The target was a DUF2922 domain-containing protein from Bacilli.

Target sequence: MKEVLQLSFLTSASKAVHLQIQNPKQPVDPVAVNAAMDAIVGSDIFLFPTGRIIKKVAAKVNTSDTSILTLP

Starting nanobody binder, numbered sequentially along the chain: QVQLQESGGGLVQAGGSLRLSCAASERTISSYSTGWFRQAPGREREFLAQIIGPLGFLYYAESVKDRTTISRDNAKNTVYLEMNNLNADDTGIYFCAASRRLGRLFGDEDYYWGQGTQVTVSS

The predicted pose of the binder on its target:
């Protein structure tokens, strides 16, 4: 099973940006994720072509699983 | 100052996949924002993907995100690019680049660039 945590933000030009973390550790804790997103919004270290991050929008965990069928 | 060397280029059949490596010397690559770009003949250099800072945030160009994976092995000081379902438009020179500025890297300011590796997609 593969998990991807996607964090979505708005930039100063009102455009969405998405940052991803592959295979986040342990059960994803919404409180910890929220605190991390607040820290990202409060930091000045991310610069996108559409400007700086100004607002958190959403966090999603996408999971996928693949089973290989053995054919006769 | 970081030096970057790409490898893994070559001839690939259409529908196939590429897996490129970008080895960094002398510095911990996790302290940088490292990305992959490509340049087809007669075209401007195109951003593909980057992996950002110690936490390894991933950011992909929309045009290739469905078939592209960037990853990093901090122990080997190496960043990888994997791209599937190749076609002739994917032919070009693929460059690894690193910057001390975190975040998505348009504008090419303080990049350290590799020499590039040629990928040619044939039918």
């Amino acid at each position: 099973m593969k998990e991807v945590l996607q964090l979505s933000f708005l930039t100063s030009a009102s455009k969405a940006v998405h940052l991803q973390i592959q295979n986040p550790k342990q059960p994803v804790d919404p409180v910890a994720v929220n605190a991390a997103m607040d820290a990202i919004v409060g930091s000045d270290i991310f610069l996108f072509p559409t400007g700086r991050i100004i607002k958190k929008v959403a966090a999603k965990v996408n999971t996928s699983d693949t089973s290989i069928l053995t054919l006769p | 100052q970081v030096q970057l060397q790409e490898s893994g280029g070559g001839l690939v059949q259409a529908g196939g996949s590429l897996r490129l490596s970008c080895a960094a010397s002398e510095r911990t690559i996790s302290s940088y924002s490292t990305g992959w770009f490509r340049q087809a003949p007669g075209r401007e250099r195109e951003f593909l993907a980057q992996i950002i800072g110690p936490l390894g945030f991933l950011y992909y160009a929309e045009s290739v995100k469905d078939r592209t994976t960037i990853s990093r092995d901090n122990a080997k000081n190496t960043v990888y690019l994997e791209m599937n379902n190749l076609n002739a438009d994917d032919t070009g020179i693929y460059f690894c680049a690193a910057s001390r500025r975190l975040g998505r890297l348009f504008g090419d300011e303080d990049y350290y660039w590799g020499q590039g590796t040629q990928v040619t997609v044939s039918s």

All structures and binding outcomes described here were computed rather than measured.

## Candidate 1: G103Y

The mutation G103Y, in the binder's CDR3 loop, left predicted affinity essentially unchanged. Neither the glycine nor the tyrosine version could be placed reliably on the target, so the starting design remained the incumbent.

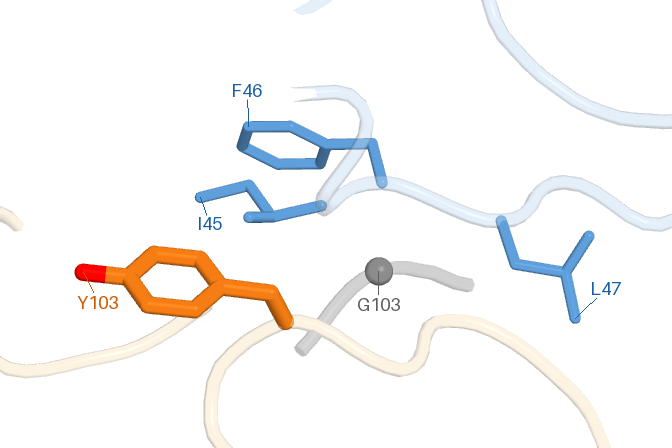
G103Y, with the old side chain in gray, the new one in orange and target residues I45, F46 and L47 in blue. In every panel, a dashed line is a polar contact in that particular model; the text goes by what most predictions agree on, which may be fewer bonds.

## Candidate 2: L105A

Shortening a nearby CDR3 side chain with L105A also made little difference to predicted affinity. The binding position stayed uncertain, and the mutation was set aside.

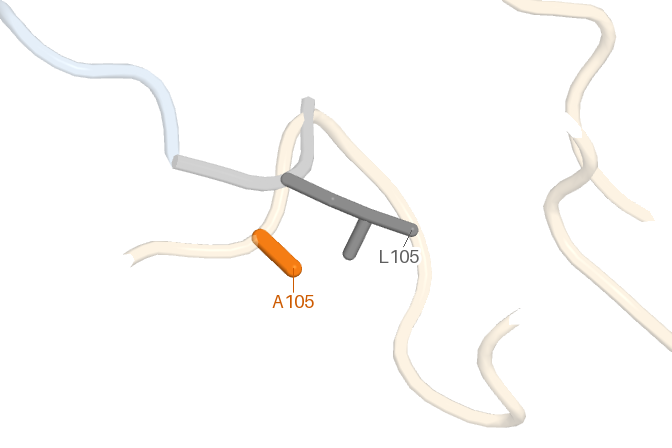
L105A, with no target residue near enough to be drawn.

## Candidate 3: I52F

With I52F in CDR2, predicted affinity decreased. A rigid ring may have fitted less well than isoleucine, but neither version offered dependable contacts to support that idea.

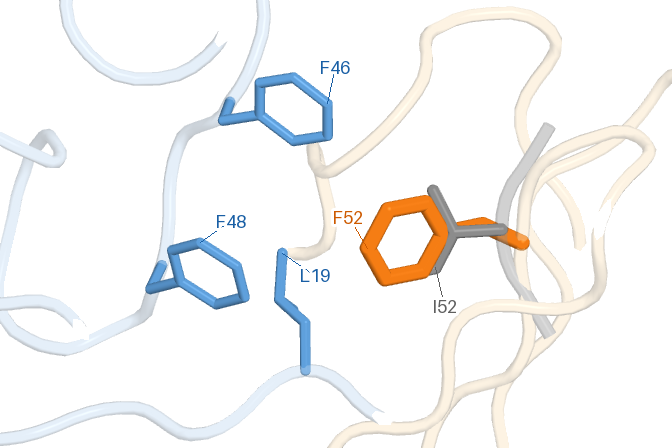
I52F with target residues L19, F46 and F48.

## Candidate 4: F57H

Another CDR2 mutation, F57H, made the modelled interaction weaker. Histidine is smaller and more polar than phenylalanine, so lost hydrophobic surface was a possible cause, although both placements were uncertain. The starting design stayed.

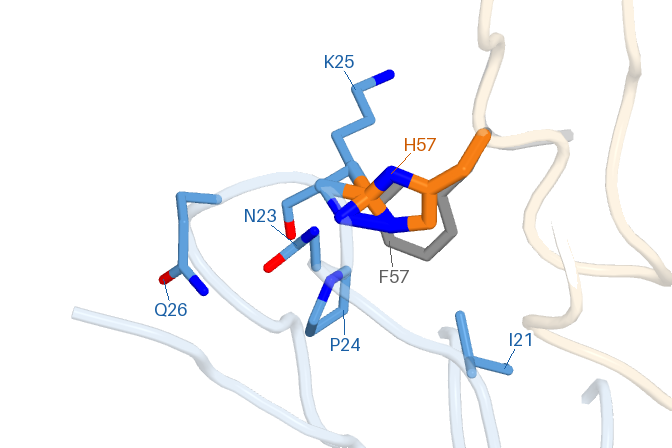
F57H, with the old binder laid onto the new pose beside target residues I21, N23, P24, K25 and Q26.

## Candidate 5: G103Y and L105A

When G103Y and L105A were combined, predicted affinity increased, and this candidate became the incumbent. The binder now had a well-defined position. Its Y103 rested against target I45 and F46, its A105 touched target F48, and both formed backbone-to-backbone hydrogen bonds with target L47.

Tyrosine plausibly supplied a broad face for the hydrophobic target loop, while the small alanine let the backbones approach closely. Neither mutation had helped alone, so the gain belonged to the pair.

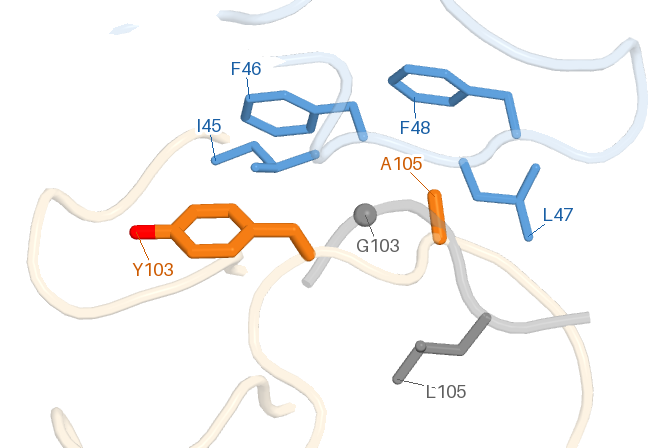
G103Y and L105A with target residues I45, F46, L47 and F48.

## Candidate 6: S33A

Adding S33A in CDR1 lowered predicted affinity. S33 had made no consistent contact with the target, yet without its hydroxyl the binder lost its defined position. Contacts did not explain this, though the serine may have supported the binder's own loops, and it was retained.

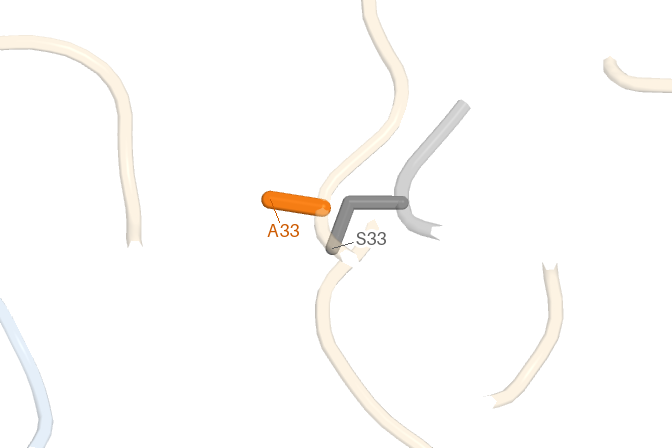
S33A, with no target residue within drawing distance.

## Candidate 7: G107T

Predicted affinity held about level after G107T in CDR3, and the incumbent stood. Neither glycine nor threonine engaged the target steadily. Binder F106 lost its contact with target L47, apparently at little cost.

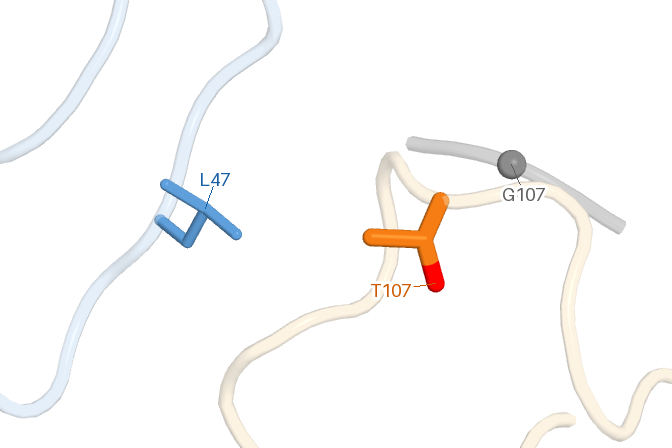
G107T with target residue L47.

## Candidate 8: F57Q

The modelled interface deteriorated sharply with F57Q. In the incumbent, binder F57 nestled among target L19, I21, I40 and F46, a hydrophobic cluster drawn from a strand, a helix and a loop. With glutamine, no reliable binding position emerged. As with histidine earlier, a more polar side chain probably suited this greasy patch poorly.

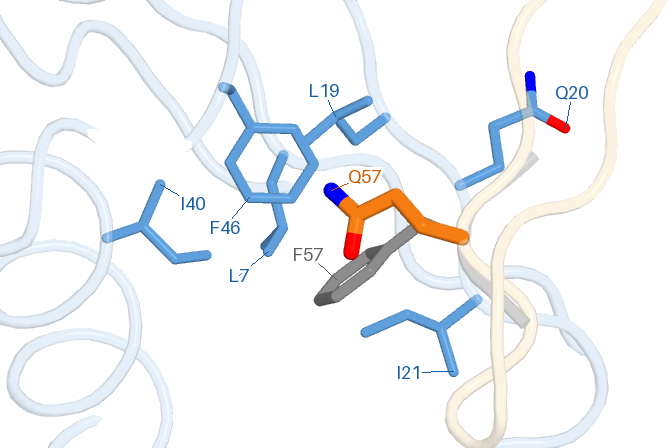
F57Q laid onto the earlier design's pose, with target residues including L19, I21, I40 and F46.

## Candidate 9: L58D and Y59D

Introducing L58D and Y59D together in CDR2 gave much lower predicted affinity. Binder L58 had lain against target Q20, their backbones joined by hydrogen bonding, while binder Y59 had met target F48. The variant could not be placed with confidence. Short, charged aspartates were probably poor substitutes at these packing sites, but their separate effects were unknown.

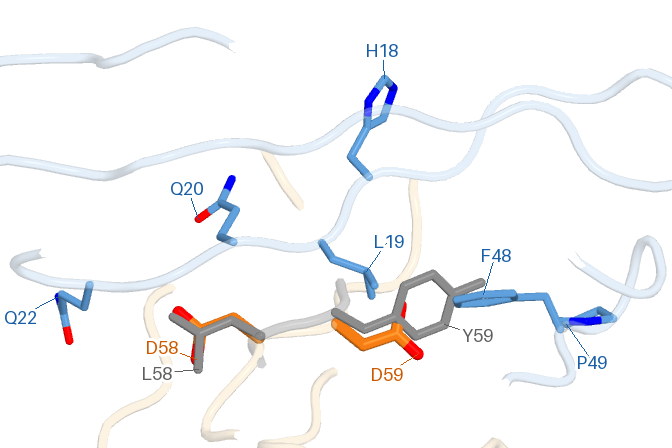
L58D and Y59D laid onto the earlier design's pose, with target residues including H18, Q20 and F48.

## Candidate 10: I52L and L58P

The pair I52L and L58P made the modelled interaction far weaker. Binder I52 had touched target F46 and binder L58 had paired with target Q20, but the variant had no settled position. Proline lacks a backbone amide hydrogen and restricts the chain's shape, so it may have disrupted that pairing. A contribution from I52L could not be excluded.

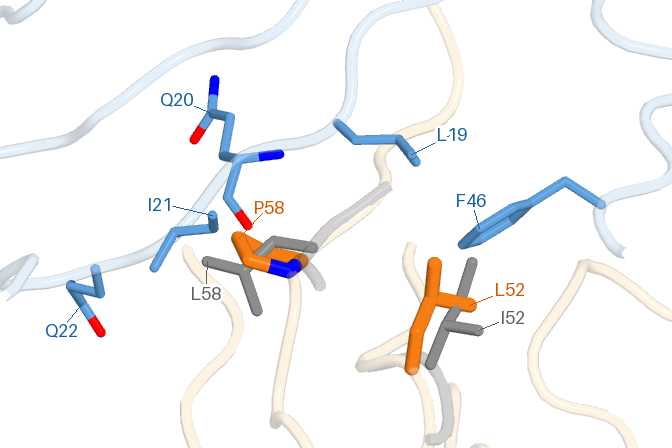
I52L and L58P laid onto the earlier design's pose, with target residues including L19, Q20 and F46.

## Candidate 11: I52M

With I52M, predicted affinity increased greatly, and the mutation joined G103Y and L105A in a new incumbent. Methionine leaned on target F46, just as isoleucine had, while binder F106 lost its contacts with target L47, F48 and P49.

Those contacts did not account for the gain. One possibility is that a flexible, unbranched side chain settled against target F46 more comfortably than branched isoleucine or the rigid phenylalanine tried in the starting design.

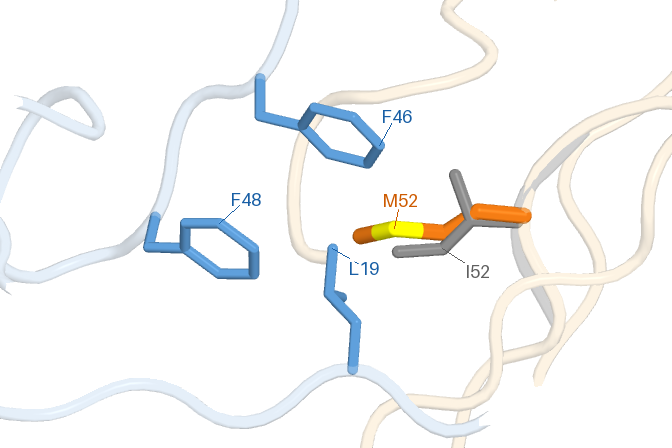
I52M with target residues L19, F46 and F48.

## Candidate 12: G107T

Tried on the new incumbent, G107T again left predicted affinity about the same. Binder position 107 had no lasting target contact with either residue, and glycine was kept.

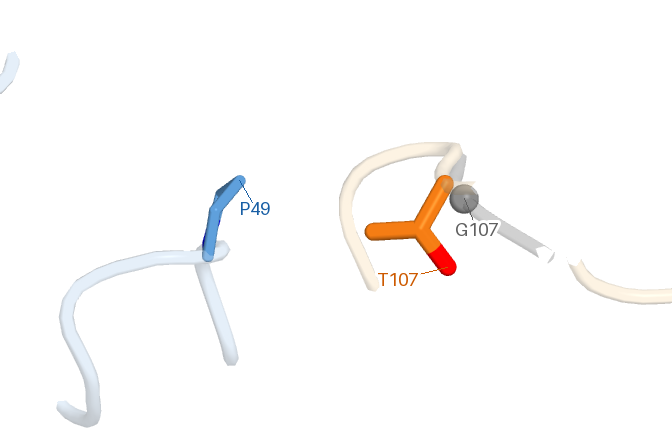
G107T with target residue P49.

## Candidate 13: S33A and Y111D

Combining S33A in CDR1 with Y111D in CDR3 caused a large decrease in predicted affinity. Neither position consistently touched the target before or after. Binder L58 even gained a contact with target Q22, as did binder A105 with target P49, so the contacts left the result unexplained. An indirect effect on loop shape was possible, consistent with the earlier loss from S33A alone.

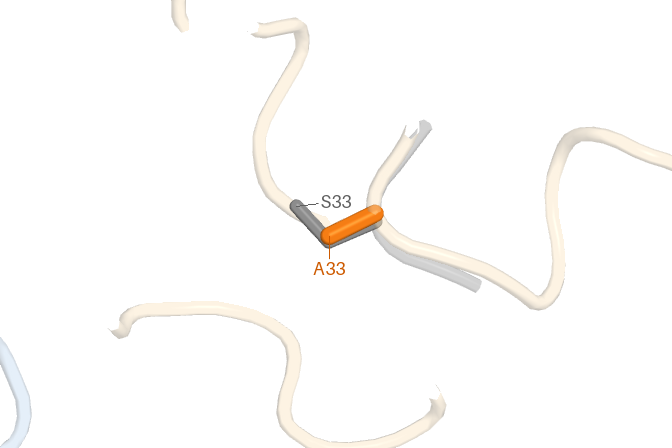
The S33A site, with no target residue close enough to show.

## Candidate 14: G56A and Y59V

The modelled interface deteriorated with the CDR2 mutations G56A and Y59V. Binder position 56 only grazed target Q20 in either form. Binder Y59 had by now spanned target V17 and F48, whereas valine reached only F48. Elsewhere, binder F57 lost target I40 and binder F106 picked up target P49. Valine's shorter reach was a plausible cause, though it was not tested apart from G56A.

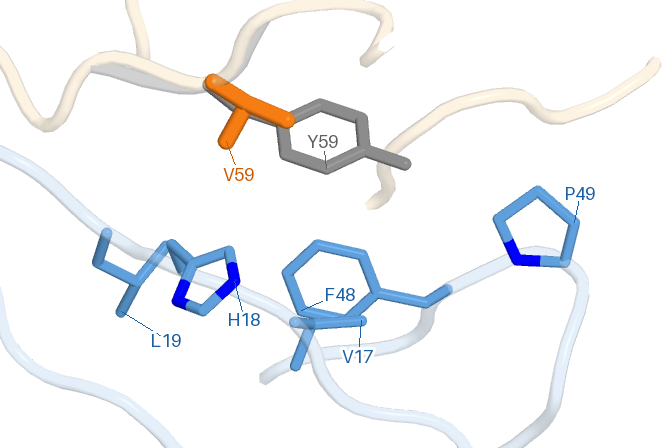
Y59V with target residues V17, H18, L19, F48 and P49.

## Candidate 15: Y59S

Predicted affinity was far lower with Y59S alone. Serine kept a hydroxyl but removed the ring that had bridged target V17 and F48, and the binder's placement became uncertain. This suggested that tyrosine's value lay largely in its size and aromatic surface.

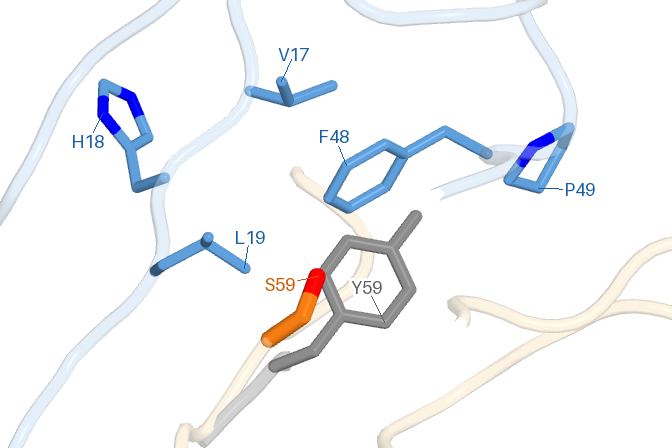
Y59S with target residues V17, H18, L19, F48 and P49.

## Candidate 16: T34V

The CDR1 mutation T34V had no appreciable effect on predicted affinity. Threonine and valine are similar in shape, and neither made steady contact with the target. The hydroxyl here seemed dispensable, unlike that of neighbouring S33, but the incumbent remained.

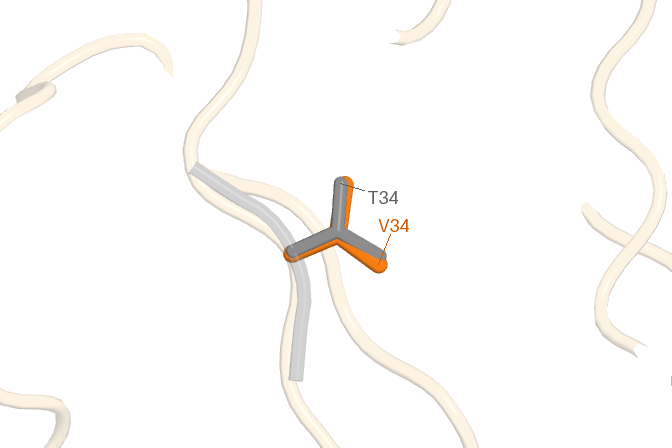
T34V, with no target residue near enough to appear.

## Candidate 17: Y59W and Y103S

Together, Y59W and Y103S made the modelled interaction much weaker. Binder Y59 had covered target V17 and F48, while binder Y103 had lain against target I45 and F46 and hydrogen-bonded to the L47 backbone. No dependable arrangement remained. Tryptophan may have crowded its site, serine may have left the target loop uncovered, or both.

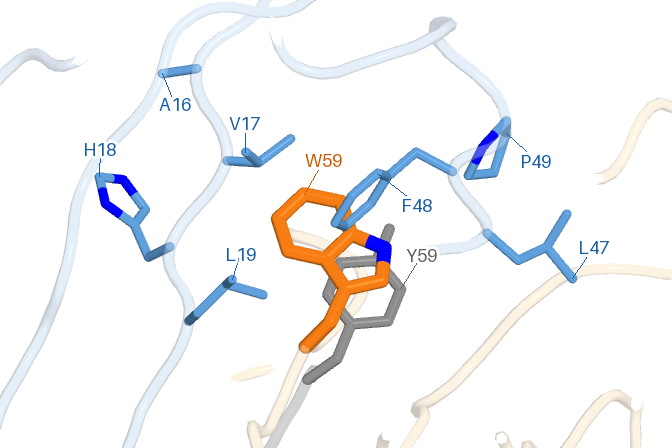
Y59W with target residues including V17, L19, L47 and F48.

## Candidate 18: F57I and A105M

Predicted affinity decreased steeply with F57I and A105M. Binder F57 had occupied the target's hydrophobic cluster, and binder A105 had sat against target F48 while bonding to the L47 backbone. The variant could not be positioned reliably. Both replacements were hydrophobic, which pointed to shape or size as the problem, without showing which mutation was responsible.

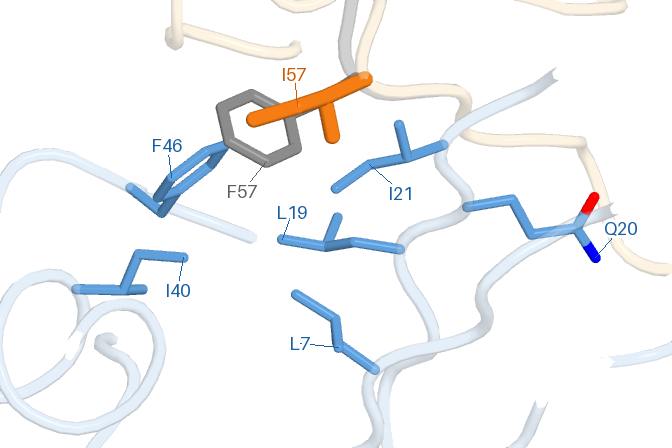
F57I with target residues including L19, I21, I40 and F46.

## The best design and its lessons

Candidate 11, carrying I52M, G103Y and L105A, was the best design overall. Its predicted affinity was much higher than that of the starting nanobody, although confidence in its modelled interface was only moderate.

Final sequence: QVQLQESGGGLVQAGGSLRLSCAASERTISSYSTGWFRQAPGREREFLAQIMGPLGFLYYAESVKDRTTISRDNAKNTVYLEMNNLNADDTGIYFCAASRRLYRAFGDEDYYWGQGTQVTVSS

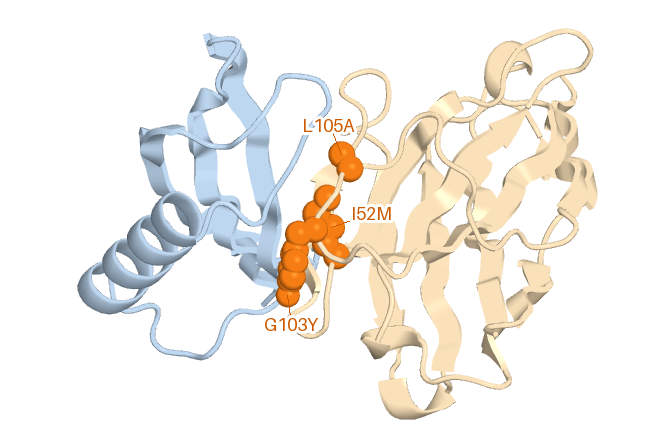
The whole final complex, with the target in pale blue, the binder in pale orange and side chains that differ from the start as orange spheres.

The predictions favored a binder that covered the target's hydrophobic surface with CDR2 and CDR3 and secured both loops through backbone hydrogen bonds. In CDR2, that meant flexible M52 against target F46, aromatic F57 among target L19, I21, I40 and F46, and the ring of Y59 across target V17 and F48. Binder L58 paired with the backbone of target Q20, a residue also touched by Y60 of the binder's framework.

In CDR3, the favored combination was a large aromatic residue at 103, against target I45 and F46, and a small one at 105, beside target F48. Both bonded to the backbone of target L47, while binder R104 rested against that same leucine.

The predictions argued against more polar residues at binder position 57, small ones at 59 and the loss of S33, as well as phenylalanine at 52 in the starting design. Aspartate or proline at 58, tryptophan at 59, methionine at 105 and aspartate at 111 were suspect too, but appeared only alongside other mutations. Above all, the models favored hydrophobic side chains of suitable shape, with positions 103 and 105 chosen together.